Scientist: The target is a bacterial glutathione-dependent formaldehyde-activating protein, GFA: MRYVGSCLCGKVTFEVVGDFEHFYLCHCEHCRKDTGSAHAANLFSSSASLNWLSGESLVKVFDYKSSGHIKSFCTDCGSALPNIQMEGKLIVVPAGCLDVDVPLRPQGHIFCANRANWDDSLESVPGFDQLPE

The starting binder is this nanobody: EVQLVESGGGLVQPGRSLTLSCAASGFTVSNYYMTWYRQAPGKQRELVAFIWLTIINEADSVKGRFTISRDNAKNSIYLQMNSLRPEDTALYYCAARLLSVVTLAEEGHYWGQGTQVTVSS

Where do they meet?

Colleague: Numbering sequentially along each chain, binder Tyr33, Thr35, Leu47 and Phe50 gather around Met86 in a target loop. The binder's CDR2 also lies against target strand residues Glu21, His22, Tyr24, Phe44 and Lys89, while CDR3 reaches target Phe111. All structures and outcomes here are computed predictions, with no binding measurements behind them.

Scientist: The first round is p.Ile55Lys in CDR2, where isoleucine rests against target Glu21 and His22. How does it stack up against the start on binding?

Colleague: Behind it in the prediction, so Ile55 stays. The variant has no reliably modelled pose, so contacts cannot explain the loss. A charged side chain may suit this spot less than a hydrophobic one, despite the nearby glutamate.

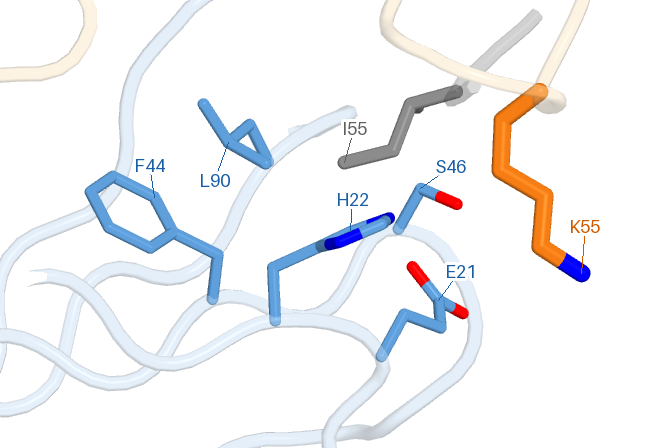
The p.Ile55Lys edit, with the old side chain gray, the new one orange, and target Glu21, His22, Phe44, Ser46 and Leu90 blue. In every panel, a dashed line is a polar contact in that particular model; a bond that most other predictions lack is treated as absent in the text.

Scientist: In CDR3, p.Val101Tyr replaces a valine with no consistent target contact. Is it expected to keep, gain or lose binding?

Colleague: Likely to keep it. Tyrosine reaches target His30, Ser67 and Gly68, but the added contact brings no evident advantage, and Val101 stays.

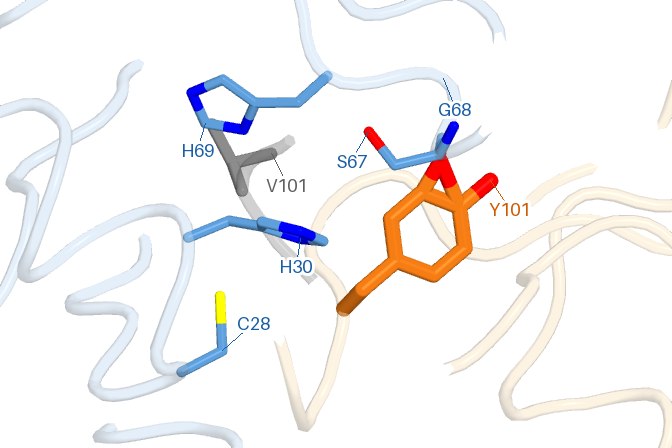
The p.Val101Tyr edit near target His30, Ser67 and Gly68, with the old binder overlaid on the new pose.

Scientist: In CDR1, p.Tyr33Ile replaces a ring lying against target Met86 and Leu90. Should I consider that a downgrade?

Colleague: No, a large predicted upgrade, and it becomes the best design so far. Isoleucine keeps Met86 and lets go of Leu90. Elsewhere, binder Ile55 meets target Ser46, binder Arg97 hydrogen-bonds to target Gln85, and binder Leu104 meets target His30. A smaller side chain may let the whole binding face settle more closely.

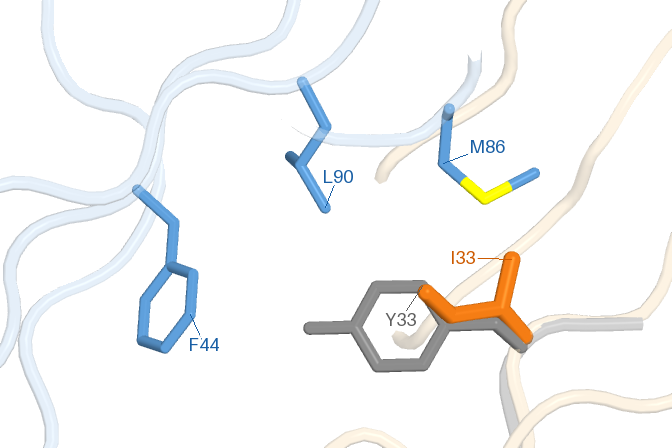
The p.Tyr33Ile edit beside target Phe44, Met86 and Leu90.

Scientist: With Ile33 in place, p.Glu106Leu changes a CDR3 glutamate that only grazes target Ser66 and Ser67. How does it compare?

Colleague: Roughly level in predicted binding, so Glu106 stays. Leucine skims the same serines, and binder Arg97 loses contact with target Gly68. The position seems too peripheral for a hydrophobic group to bury much surface.

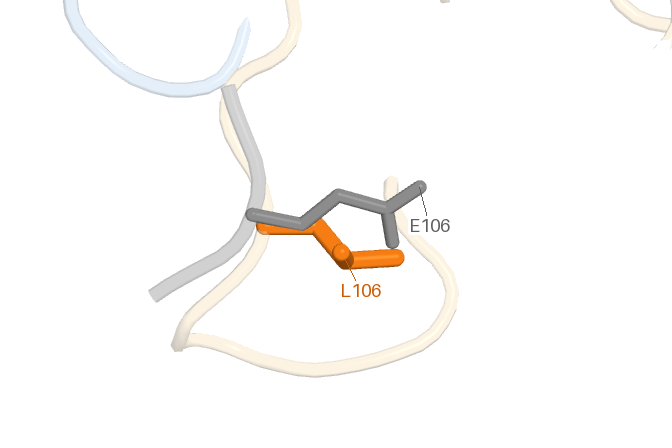
The p.Glu106Leu edit, with no target residue close enough to draw.

Scientist: Also in CDR3, p.Leu98Phe replaces a leucine that brushes target Ser67 and Gly68. Would you expect binding to hold, rise or fall?

Colleague: It is expected to hold. The new ring meets target Phe111, apparently without net benefit, so Leu98 remains.

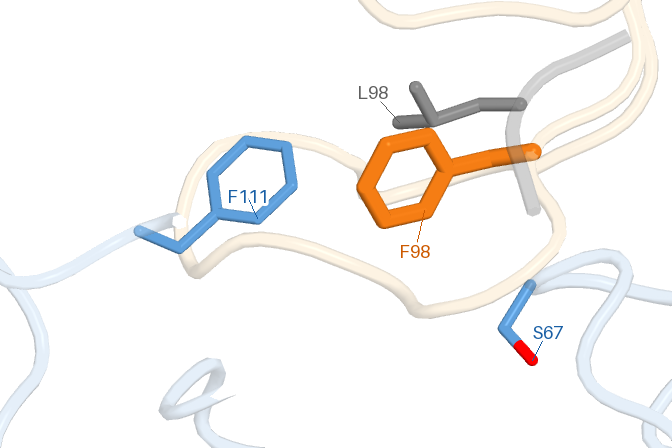
The p.Leu98Phe edit near target Ser67 and Phe111.

Scientist: With p.Val102Gly, CDR3 gives up a side chain that rests on target Phe111. Is that a step down?

Colleague: No, a predicted step up, and it is carried forward. Glycine's backbone hydrogen-bonds to the backbone of target Glu29, in a helix, and to target Asn114. Binder Thr103 also settles against Glu29. Removing the branched side chain probably lets the main chain approach these polar partners.

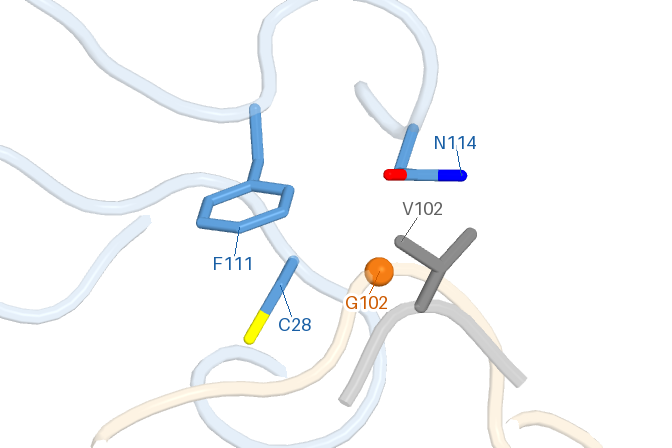
The p.Val102Gly edit beside target Cys28, Phe111 and Asn114.

Scientist: In CDR2, p.Thr54Ser trims a threonine that both leans on and hydrogen-bonds to target His22. Where does it stand against the best design so far?

Colleague: About level, as modelled, and Thr54 stays. Serine loses the packing but keeps the hydrogen bond, suggesting that threonine's methyl group contributes little.

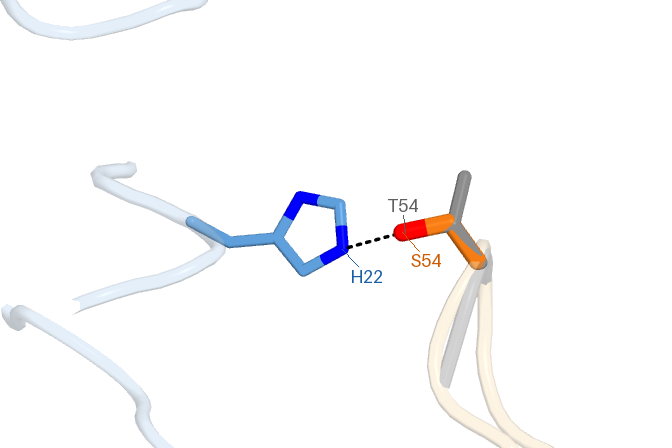
The p.Thr54Ser edit beside target His22.

Scientist: Then p.Gly102Pro replaces the glycine bonded to target Glu29 and Asn114. Is binding expected to be kept, gained or lost?

Colleague: Likely kept, and Gly102 stays. Proline retains the backbone bond to Glu29 and loses the one to Asn114, while it and binder Ser100 contact target Phe111. Since rigid proline does as well as glycine, their shared bond to Glu29 is a likelier explanation than flexibility.

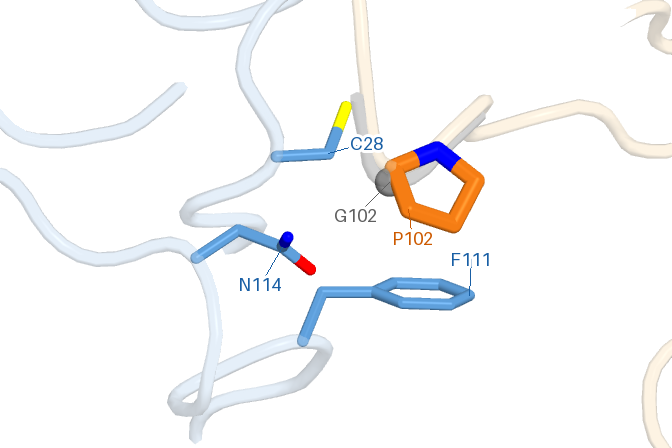
The p.Gly102Pro edit beside target Cys28, Phe111 and Asn114.

Scientist: Binder Val101 now sits against target His30 and Ser67, with a backbone hydrogen bond to His30. Is p.Val101Pro a downgrade?

Colleague: No, a predicted upgrade, and it joins Ile33 and Gly102 in the best design so far. Proline keeps those contacts, while binder Ser100 gains packing against target His30 and His69 and a hydrogen bond to His69. Binder Leu99 loses touch with target Leu90. Proline's ring restricts the backbone, which may hold the neighbouring serine in a useful position.

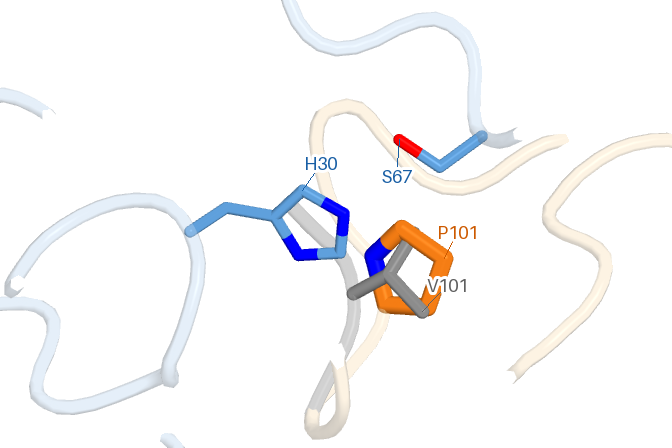
The p.Val101Pro edit beside target His30 and Ser67.

Scientist: The edit p.Ser100Phe replaces that serine against target His30 and His69. How does it stack up?

Colleague: Behind on predicted binding, so Ser100 stays. The ring instead contacts target Cys26, Phe44, Ile110 and Phe111, and binder Gly108 gains a backbone bond to target Ser66. But the His69 bond goes, and binder Trp52 and Leu99 part from target Leu90 and Gln85, respectively. The new hydrophobic contact apparently cannot repay what it displaces.

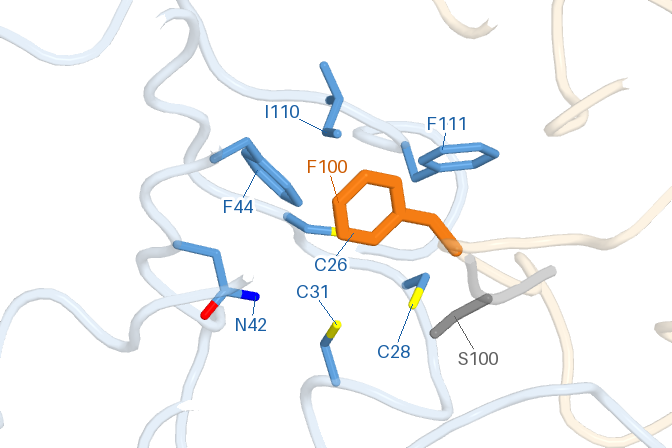
The p.Ser100Phe edit among target Cys26, Phe44, Ile110 and Phe111.

Scientist: In CDR2, p.Phe50Leu replaces a ring resting on target Met86 and Lys89. Should binding hold, improve or weaken?

Colleague: It is predicted to weaken, so Phe50 remains. Leucine touches the same residues, but binder Thr35 loses target Met86, and binder Leu99 trades target Gln85 for Leu90. The broad aromatic face probably fills the space beside the methionine better.

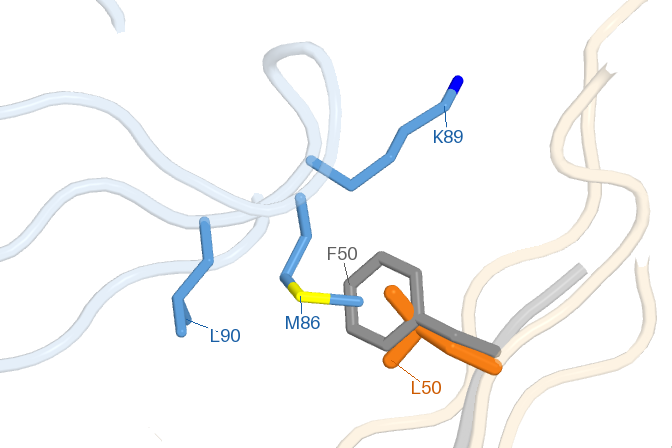
The p.Phe50Leu edit beside target Met86, Lys89 and Leu90.

Scientist: In CDR1, p.Ile33Phe replaces the isoleucine touching target Met86. Does that count as a downgrade?

Colleague: Yes, a large predicted downgrade, and Ile33 stays. Phenylalanine contacts target Met86 and Leu90, as tyrosine does, while binder Trp52 loses its contact with Leu90. Both aromatics fare much worse than isoleucine, which points to ring bulk as the problem rather than tyrosine's hydroxyl.

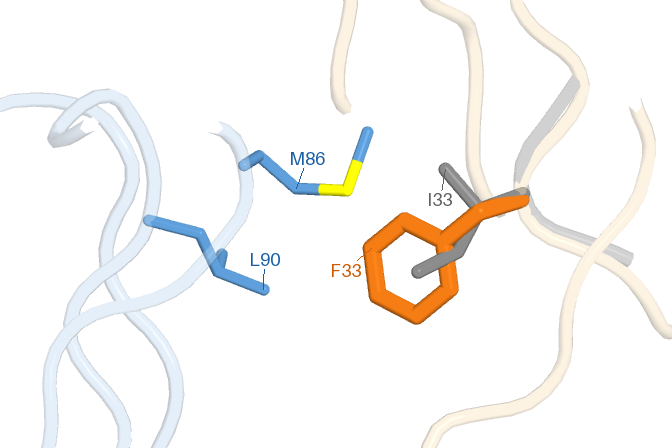
The p.Ile33Phe edit beside target Met86 and Leu90.

Scientist: In CDR3, Leu104 lies along target helix residues Glu29, His30 and Lys33, and its backbone hydrogen-bonds to Glu29. How does p.Leu104Pro compare?

Colleague: Far behind in the prediction, so Leu104 stays. Proline still touches Glu29 and His30 but loses Lys33 and the hydrogen bond. Binder Ser100 also loses target His30 and His69, though binder Leu99 regains target Leu90. Proline has no backbone amide hydrogen to donate and less reach than leucine, which plausibly unsettles this stretch of loop.

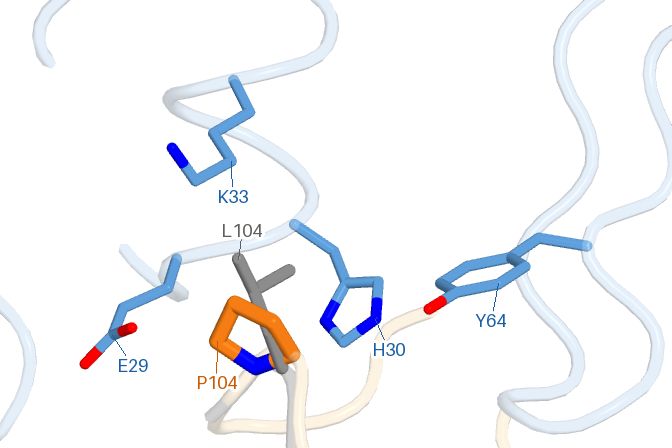
The p.Leu104Pro edit near target Glu29, His30, Lys33 and Tyr64.

Scientist: Further along CDR3, p.His109Asn changes a histidine in only glancing contact with target Ser67 and Gly68. Is it expected to keep, gain or lose binding?

Colleague: Likely to lose binding, so His109 is retained. Asparagine makes the same faint contacts, which leaves the loss unexplained.

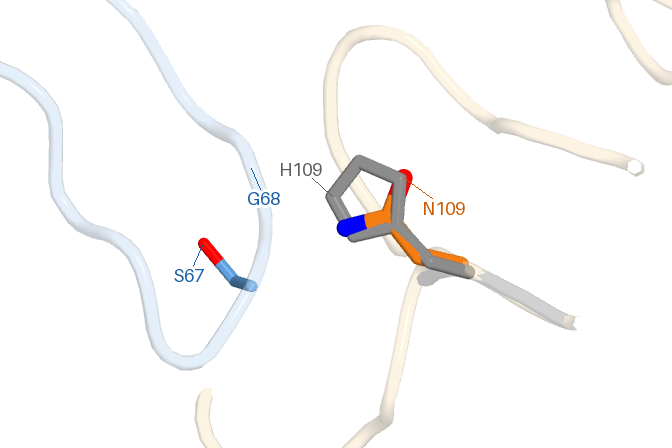
The p.His109Asn edit near target Ser67 and Gly68.

Scientist: Binder Pro101 touches target His30 and Ser67 and bonds to His30 through its backbone. Would p.Pro101Ile be a step down?

Colleague: Yes, a large one in the prediction, and Pro101 stays. Isoleucine preserves those contacts, but others shift. Binder Ser100 trades packing on target His30 for Phe111, binder Leu99 trades target Gln85 for Leu90, and binder Trp52 loses Leu90. With valine also behind proline, the likely advantage is the shape proline gives the loop.

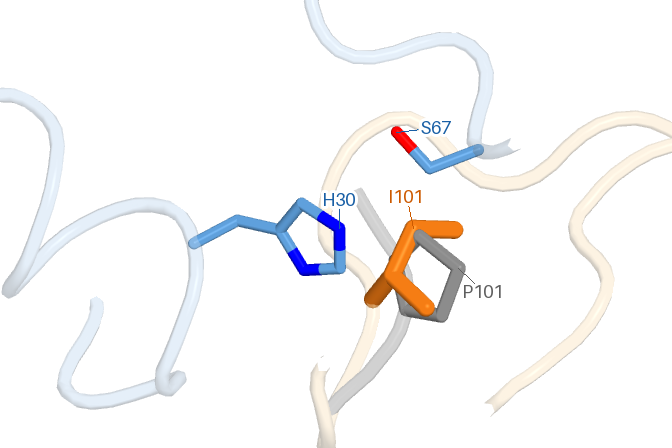
The p.Pro101Ile edit beside target His30 and Ser67.

Scientist: Which design comes out best overall?

Colleague: The one carrying p.Tyr33Ile/p.Val101Pro/p.Val102Gly, which is predicted to bind far better than the start and has a confidently modelled interface. Its sequence is: EVQLVESGGGLVQPGRSLTLSCAASGFTVSNYIMTWYRQAPGKQRELVAFIWLTIINEADSVKGRFTISRDNAKNSIYLQMNSLRPEDTALYYCAARLLSPGTLAEEGHYWGQGTQVTVSS

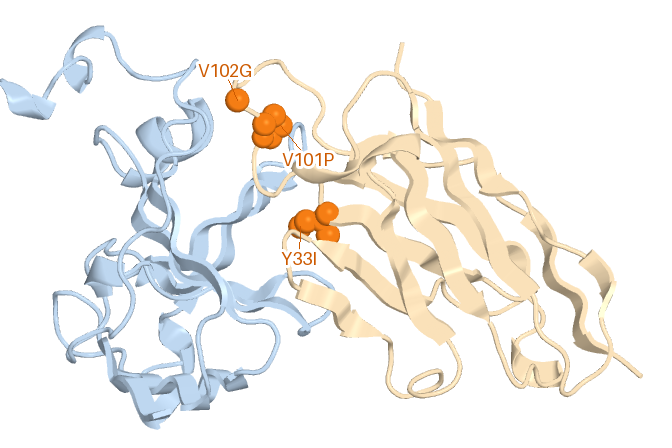
The whole final complex, with the target pale blue, the binder pale orange, and the residues changed by p.Tyr33Ile/p.Val101Pro/p.Val102Gly as orange spheres.

Scientist: So what does this target want from a binder?

Colleague: Around target Met86, the predictions favor carefully sized hydrophobic side chains: isoleucine at binder position 33 and phenylalanine at 50, alongside Thr35 and Leu47. On the target's strands, binder Trp52 and Leu53 supply packing, though neither is varied here. Position 54 accepts either threonine or serine to bond with target His22, and 55 prefers isoleucine to lysine.

At the target helix bearing Glu29 and His30, they favor a CDR3 that brings its backbone close. That means a small, polar serine at 100, proline at 101, glycine or proline at 102, and leucine at 104 with its backbone amide available. They argue against aromatic rings at 33 or 100, leucine at 50, isoleucine at 101, proline at 104 and asparagine at 109. Extra side-chain contact alone does not assure better predicted binding here, and the gains come with a loop and binding face that appear to fit more closely as a whole.